The target is an ArsR family transcriptional regulator from Natrialbaceae.

Target sequence: MCGYPLVICMSQVHDELYEVVSNVQRRQLLFALLEDSPKPDSPEELDTPPDSTKSEESIRIEYRHVHLPKLDEQGFINWFPKMNYVEQGPKFDEVESTLELLAEHHKELAKVK

Starting minibinder sequence: NSIRERVREILDEAKRIARRISSPERRALAYEMIYDLERRLRNAGGDEDKYENLYYKAVLLRHMIRKLAQ

Here is the predicted structure of the unmutated complex.
């Protein structure tokens, strides 16, 4: 793990979460797992807006080859690619209250829209 | 843009809270992270997806700063 001079540490796992939430597919998967686990390992069921700059195939490729492996390696999810599902990972409990906070702000953002 | 305005409000609050961080090194880092998000907000160019991504980073950053300031 390289040094993180720009990272505010409460813990290493929260520093990792800070970078994770910048992508809509990663954060929406974590929100979905907070409500119900396990989930299919495809992005079509996530609460994400349409992205006119990317094809559906490009989105699926990025999800399976970038986002799911990243979240699995960091411990936020357990991904079972042969069984096509994801579940909460071993570090999920450490960030669960923070995810609840973010999910409540997600609801507040919907009111602004 | 109302998402943009919400991000601005969160970052302004984060700056007020960051003053209370007792560690000078952590306080400086908190300001650097806030300033980074402010630059990204200025450079977002009306892109609603960028404003939304910044919103979640800002909320999480403020939360982390609140914990450090306790």
């Amino acid at each position: 793990m390289c040094g993180y001079p720009l990272v505010i540490c409460m813990s290493q796992v929260h520093d990792e979460l800070y970078e994770v939430v910048s992508n809509v597919q990663r954060r929406q998967l974590l929100f979905a797992l907070l409500e119900d686990s396990p989930k299919p390992d495809s992005p079509e069921e996530l609460d994400t807006p349409p992205d006119s700059t990317k094809s559906e195939e490009s989105i699926r490729i990025e999800y399976r080859h970038v986002h799911l492996p990243k979240l699995d390696e960091q411990g936020f999810i357990n991904w079972f690619p042969k069984m096509n599902y994801v579940e909460q990972g071993p570090k999920f409990d450490e960030v669960e209250s923070t995810l609840e906070l973010l999910a409540e702000h997600h609801k507040e953002l919907a009111k602004v829209k | 843009n109302s998402i943009r305005e919400r991000v601005r409000e969160i970052l302004d609050e984060a700056k007020r809270i960051a003053r209370r961080i007792s560690s000078p090194e952590r306080r400086a880092l908190a300001y650097e992270m806030i300033y980074d998000l402010e630059r990204r907000l200025r450079n977002a160019g009306g892109d609603e997806d960028k404003y939304e991504n910044l919103y979640y980073k800002a909320v999480l950053l403020r939360h982390m700063i609140r914990k450090l300031a306790q």

All structures and changes in binding are computational predictions rather than measurements.

The first variant, L60V/K67M, ranks higher than the starting design and becomes the parent. Both changes lie in the binder's third helix. Leu60 rests against target Leu17 and Tyr18, whereas the smaller valine meets Tyr18, Val21 and Leu102. Binder position 67 moves from target Met10 to His14, and neighbouring binder residues gain contacts. Valine may let the helix settle more closely, though either change could be responsible.

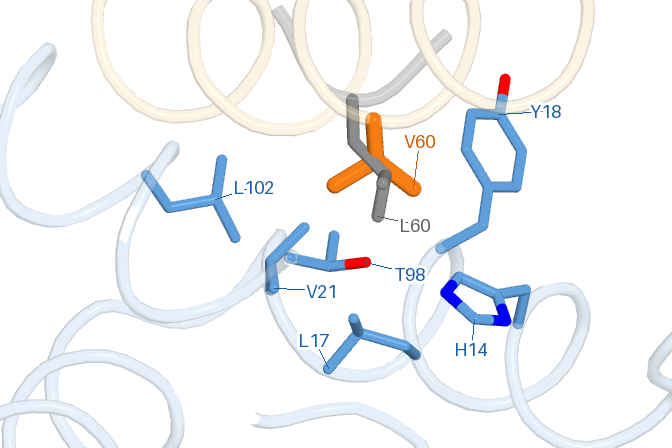
L60V, with the old side chain in gray, the new one in orange and target residues, including Tyr18, Val21 and Leu102, in blue. Here and below, any dashes link polar atoms that lie close in one sampled model; only those that persist from model to model count as bonds in the text.

Y56L gives a large predicted loss and is discarded. Tyr56, in the binder's third helix, lies among target Val21, Arg27, Phe31, His106 and Leu109 and hydrogen-bonds to His106. Leucine reaches only Arg27 and Leu102, which suggests that it is too small to fill this pocket.

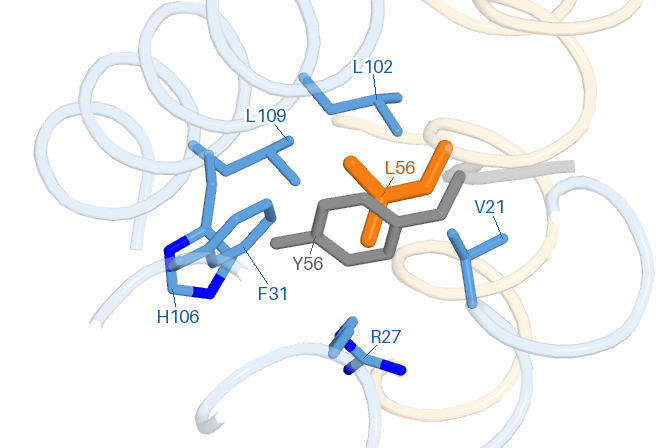
Y56L among target Val21, Arg27, Phe31 and His106.

Y56F is expected to help and is carried forward. Phenylalanine gives up the hydrogen bond to target His106 but keeps all of tyrosine's packing partners and adds Leu102 and His105. The pocket therefore seems to need the broad aromatic ring more than the hydroxyl, a group that is costly to bury.

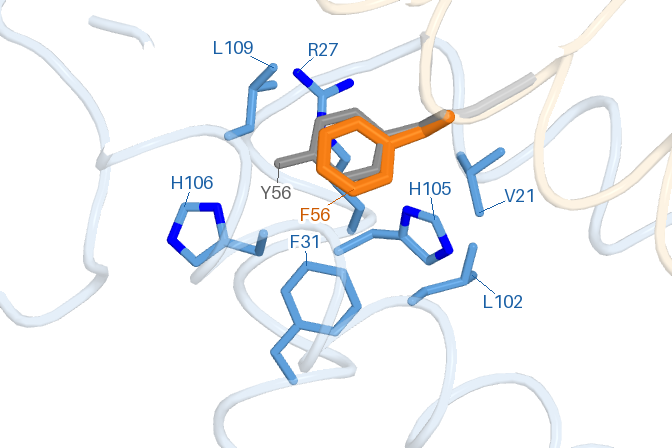
Y56F with target Phe31, Leu102, His105 and His106.

F56I/V59N ranks far lower, and the parent stands. The variant cannot be placed reliably on the target, so its contacts are unknown. It removes the aromatic ring and puts a polar amide where binder Val59 meets target Leu101, Leu102 and His105. Either change could undermine the hydrophobic centre of the interface.

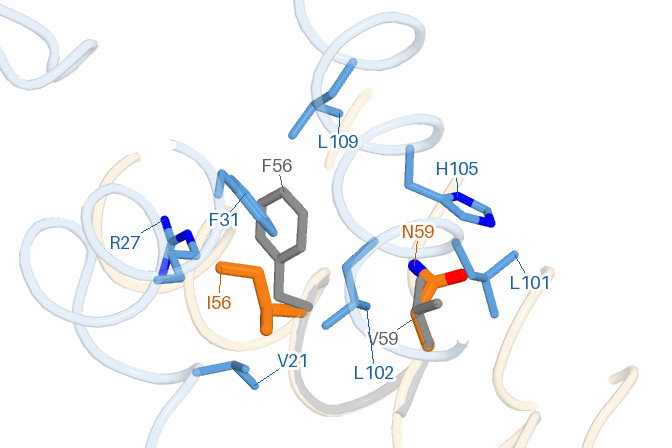
F56I/V59N laid onto the parent's pose, near target Phe31, Leu101 and Leu102.

With S2G/V59M, the model predicts a loss, and neither change is kept. Binder Ser2, in the N-terminal loop, has no stable partner, and glycine only grazes target Val112. Methionine at 59 retains target Leu102 and His105 but loses Leu101, while binder Phe56 parts from His105. The longer side chain may disturb its neighbours, although glycine could also loosen the start of the first helix.

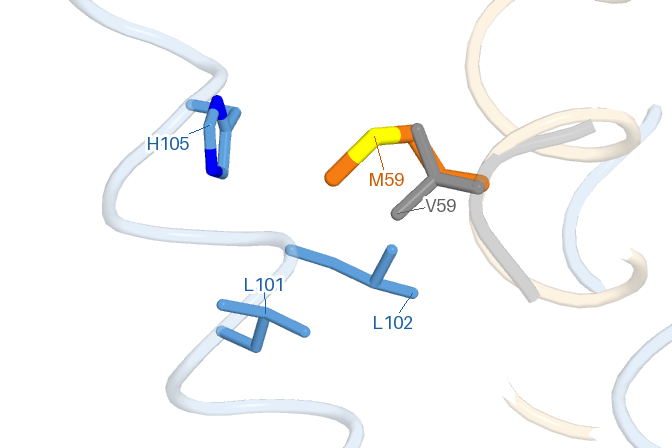
V59M beside target Leu101, Leu102 and His105.

Y55N/M67S, in the third helix, is expected to hurt and is set aside. Like tyrosine, asparagine hydrogen-bonds to target His105 and contacts Leu109. Serine loses methionine's contact with target His14 and scarcely reaches Met10. Both changes reduce nonpolar surface, a plausible cause that cannot be assigned to one alone.

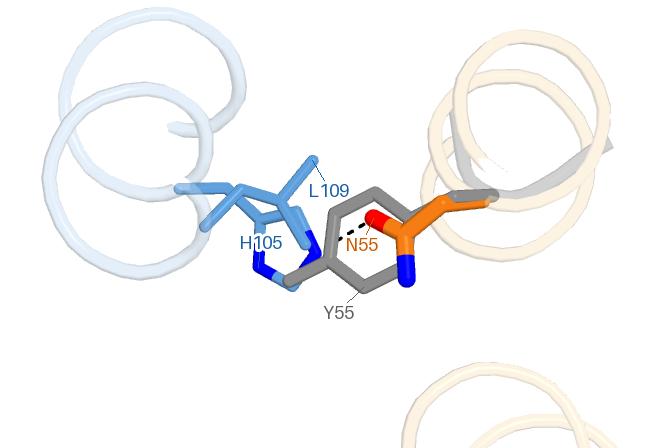
Y55N against target His105 and Leu109.

L29F/E52I ranks lower and is dropped. In the binder's second helix, position 29 exchanges target Leu6 for Val7. In the third, Glu52 forms salt bridges with target Arg27 and Lys113 and leans on Leu109, all of which isoleucine merely brushes. Losing the charge pairing is a likely cost, though it is not tested separately.

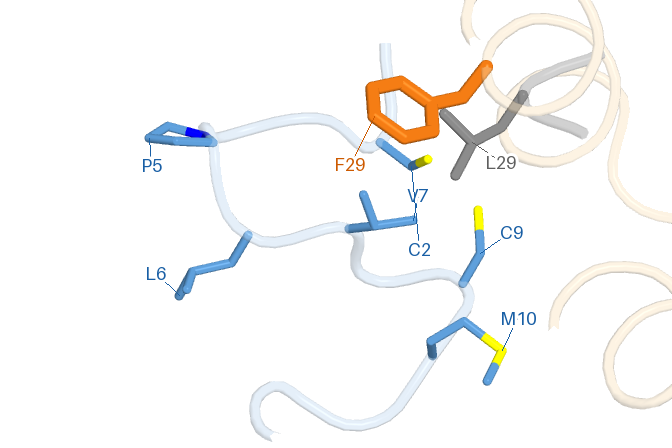
L29F near target Pro5, Leu6 and Val7.

N53D/K57M leaves the ranking about the same, so the parent is retained. In the binder's third helix, Asn53 hydrogen-bonds to target Arg27 and the Ser22 backbone, and aspartate replaces these bonds with a salt bridge to Arg27. Methionine loses lysine's hydrogen bond to the target Tyr18 backbone but still lies along Tyr18 and Ser22. These exchanges may be individually neutral or may cancel.

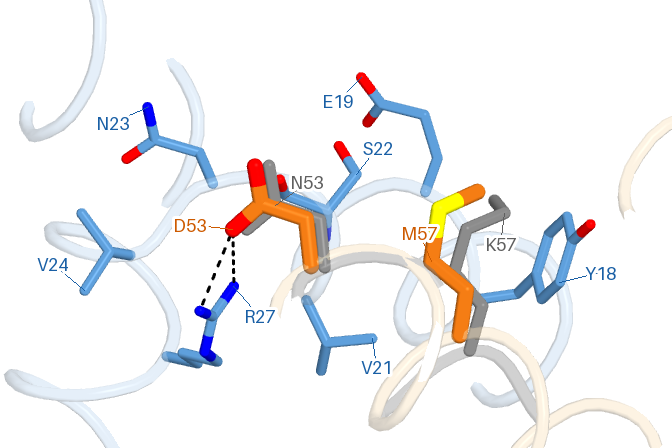
N53D/K57M with target Tyr18, Ser22 and Arg27.

A large predicted loss follows from K57Q/L61H, which is rejected. Glutamine still touches target Tyr18 but loses the backbone hydrogen bond and the Ser22 contact. One turn along the binder helix, Leu61 also covers Tyr18, whereas histidine finds no lasting partner. The binder shifts, and its Met33 and Leu37 leave Tyr18 too, suggesting that a nonpolar enclosure around this ring helps hold the pose.

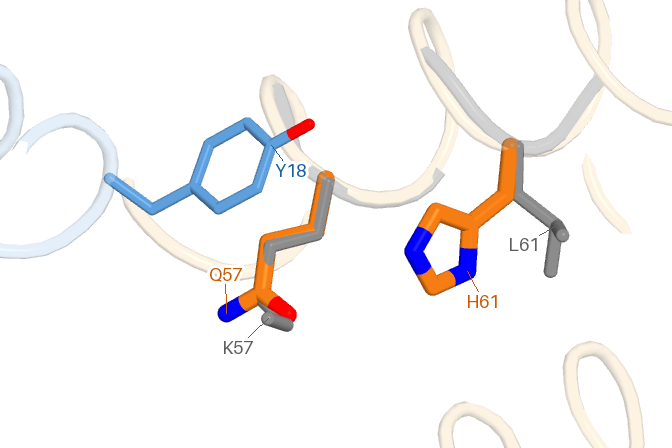
K57Q/L61H at target Tyr18, with the parent laid onto the new pose.

L29R/K57M brings a predicted gain and becomes the parent. Arginine trades leucine's packing against target Leu6 for glancing contacts along the loop from Pro5 to Ile8. Methionine again lies against target Tyr18 and Ser22 without the hydrogen bond. The contacts do not explain the gain, and because K57M gives no net benefit alongside N53D, it cannot be credited alone.

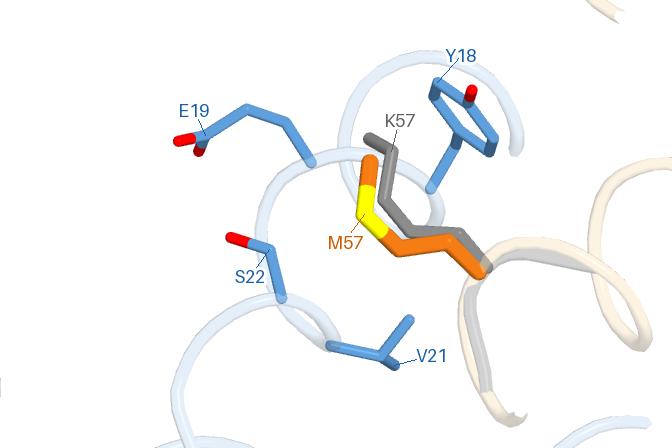
K57M beside target Tyr18 and Ser22.

N1D/M57F ranks far below this parent and is not adopted. No dependable binding pose emerges. The binder's terminal Asn1 only skims target Val112, while its Met57 sits against target Tyr18 and Ser22. A rigid ring may not fit where flexible methionine does, although a contribution from N1D cannot be excluded.

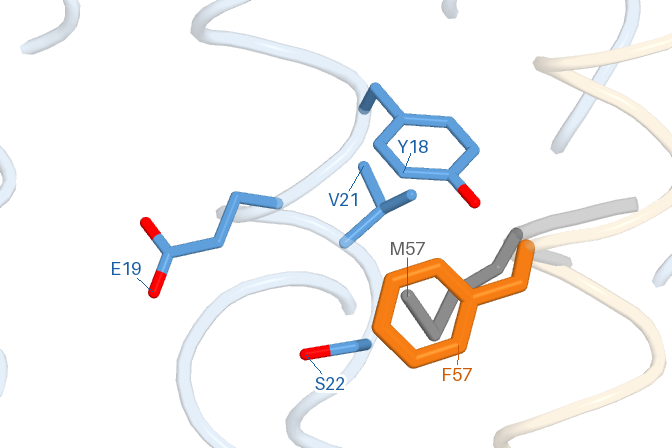
M57F with target Tyr18, Glu19, Val21 and Ser22.

E32V/H63L makes little predicted difference and is not kept. Binder position 32, in the second helix, has no persistent target contact with either side chain. In the third helix, leucine at 63 still meets target Thr98 but lacks histidine's hydrogen bond to it and its contact with Leu101. Those interactions appear dispensable here.

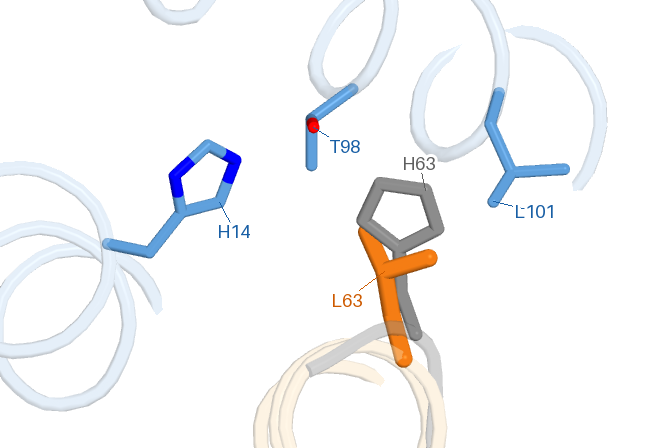
H63L near target His14, Thr98 and Leu101.

R26K/N53D ranks about level with the parent, which stays. Either basic residue at position 26, in the binder's second helix, makes only marginal contact around target Cys9. Aspartate at 53 again exchanges hydrogen bonds for a salt bridge to target Arg27, so the two polar arrangements seem comparable.

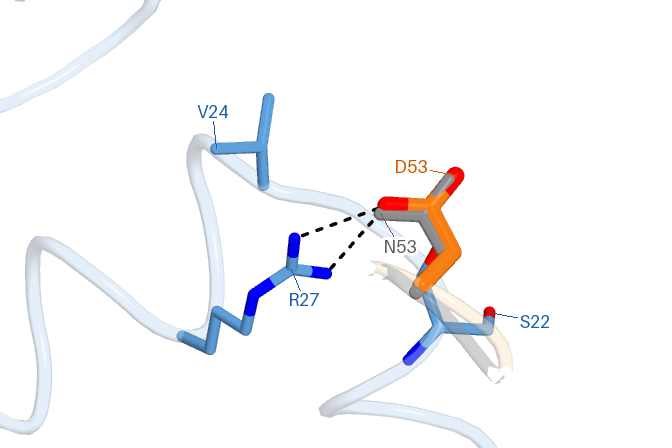
N53D with target Ser22, Val24 and Arg27.

L68A is expected neither to help nor to hurt, and leucine is retained. Near the end of the binder's third helix, Leu68 contacts target Ile8 and Met10, while alanine contacts Ile8 and Cys9. Binder Arg26 also picks up Ile8, so this target loop may adapt to a smaller side chain.

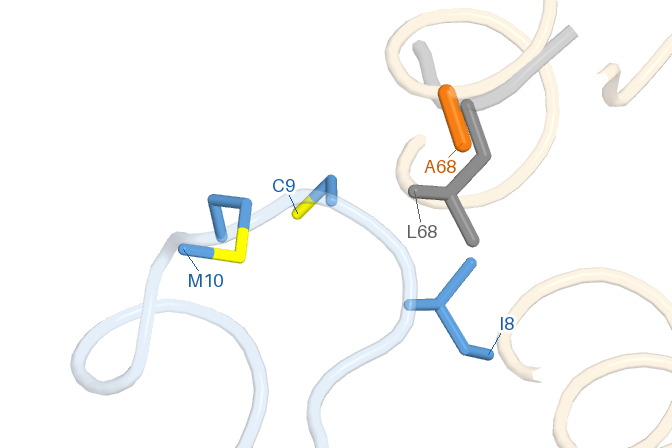
L68A against target Ile8, Cys9 and Met10.

For V60F the prediction is a loss, so valine remains. Phenylalanine keeps target Tyr18 and Leu102, gives up Val21, and reaches His14, Leu17 and Thr98. However, binder Tyr55 loses its hydrogen bond to target His105, and binder Phe56 and Val59 lose target Val21 and Leu101, respectively. The bulky ring probably wins its contacts at its neighbours' expense.

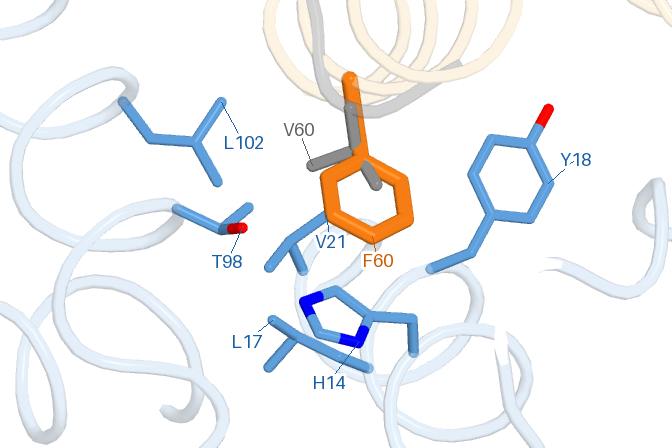
V60F among target His14, Leu17, Tyr18, Thr98 and Leu102.

I3V ranks about the same and is not carried forward. Ile3, in the binder's first helix, rests on target Leu109, which the shorter valine hardly reaches. This peripheral contact appears to contribute little.

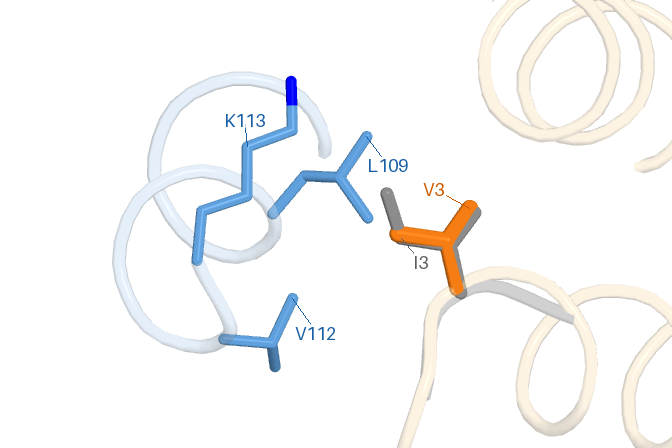
I3V near target Leu109, Val112 and Lys113.

The best design overall carries L29R/Y56F/K57M/L60V/K67M. It ranks far higher than the starting design, and its interface is predicted with confidence.

Final sequence: NSIRERVREILDEAKRIARRISSPERRARAYEMIYDLERRLRNAGGDEDKYENLYFMAVVLRHMIRMLAQ

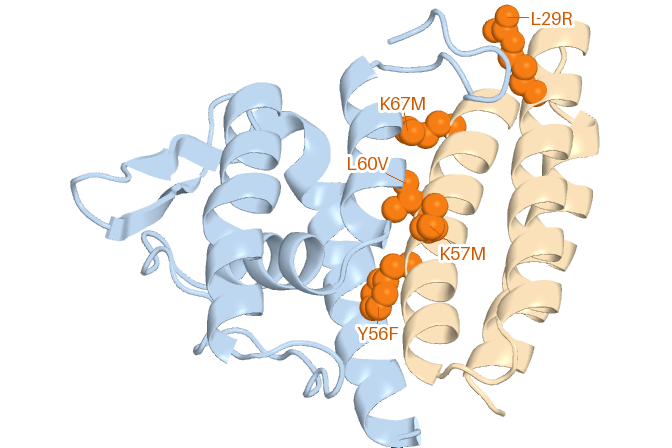
The final complex, with the target in pale blue, the binder in pale orange and side chains that differ from the start as orange spheres.

The predictions favor a binder whose third helix presents a closely fitted, largely nonpolar face. The clearest preferences, each supported by single changes, are phenylalanine over tyrosine or leucine at 56, in the pocket lined by target Val21, Phe31 and His106, and compact valine over phenylalanine at 60. Paired changes suggest, less firmly, methionine at 57 and leucine at 61 around target Tyr18, valine at 59, tyrosine at 55, methionine at 67, and glutamate at 52 to pair with target Arg27 and Lys113. Binder position 53 accepts asparagine or aspartate, and positions 3 and 68 tolerate smaller residues. The predictions disfavor removing the ring at 56, adding bulk at 57, 59 or 60, placing polar groups at 59 or 61, and giving up the charge at 52.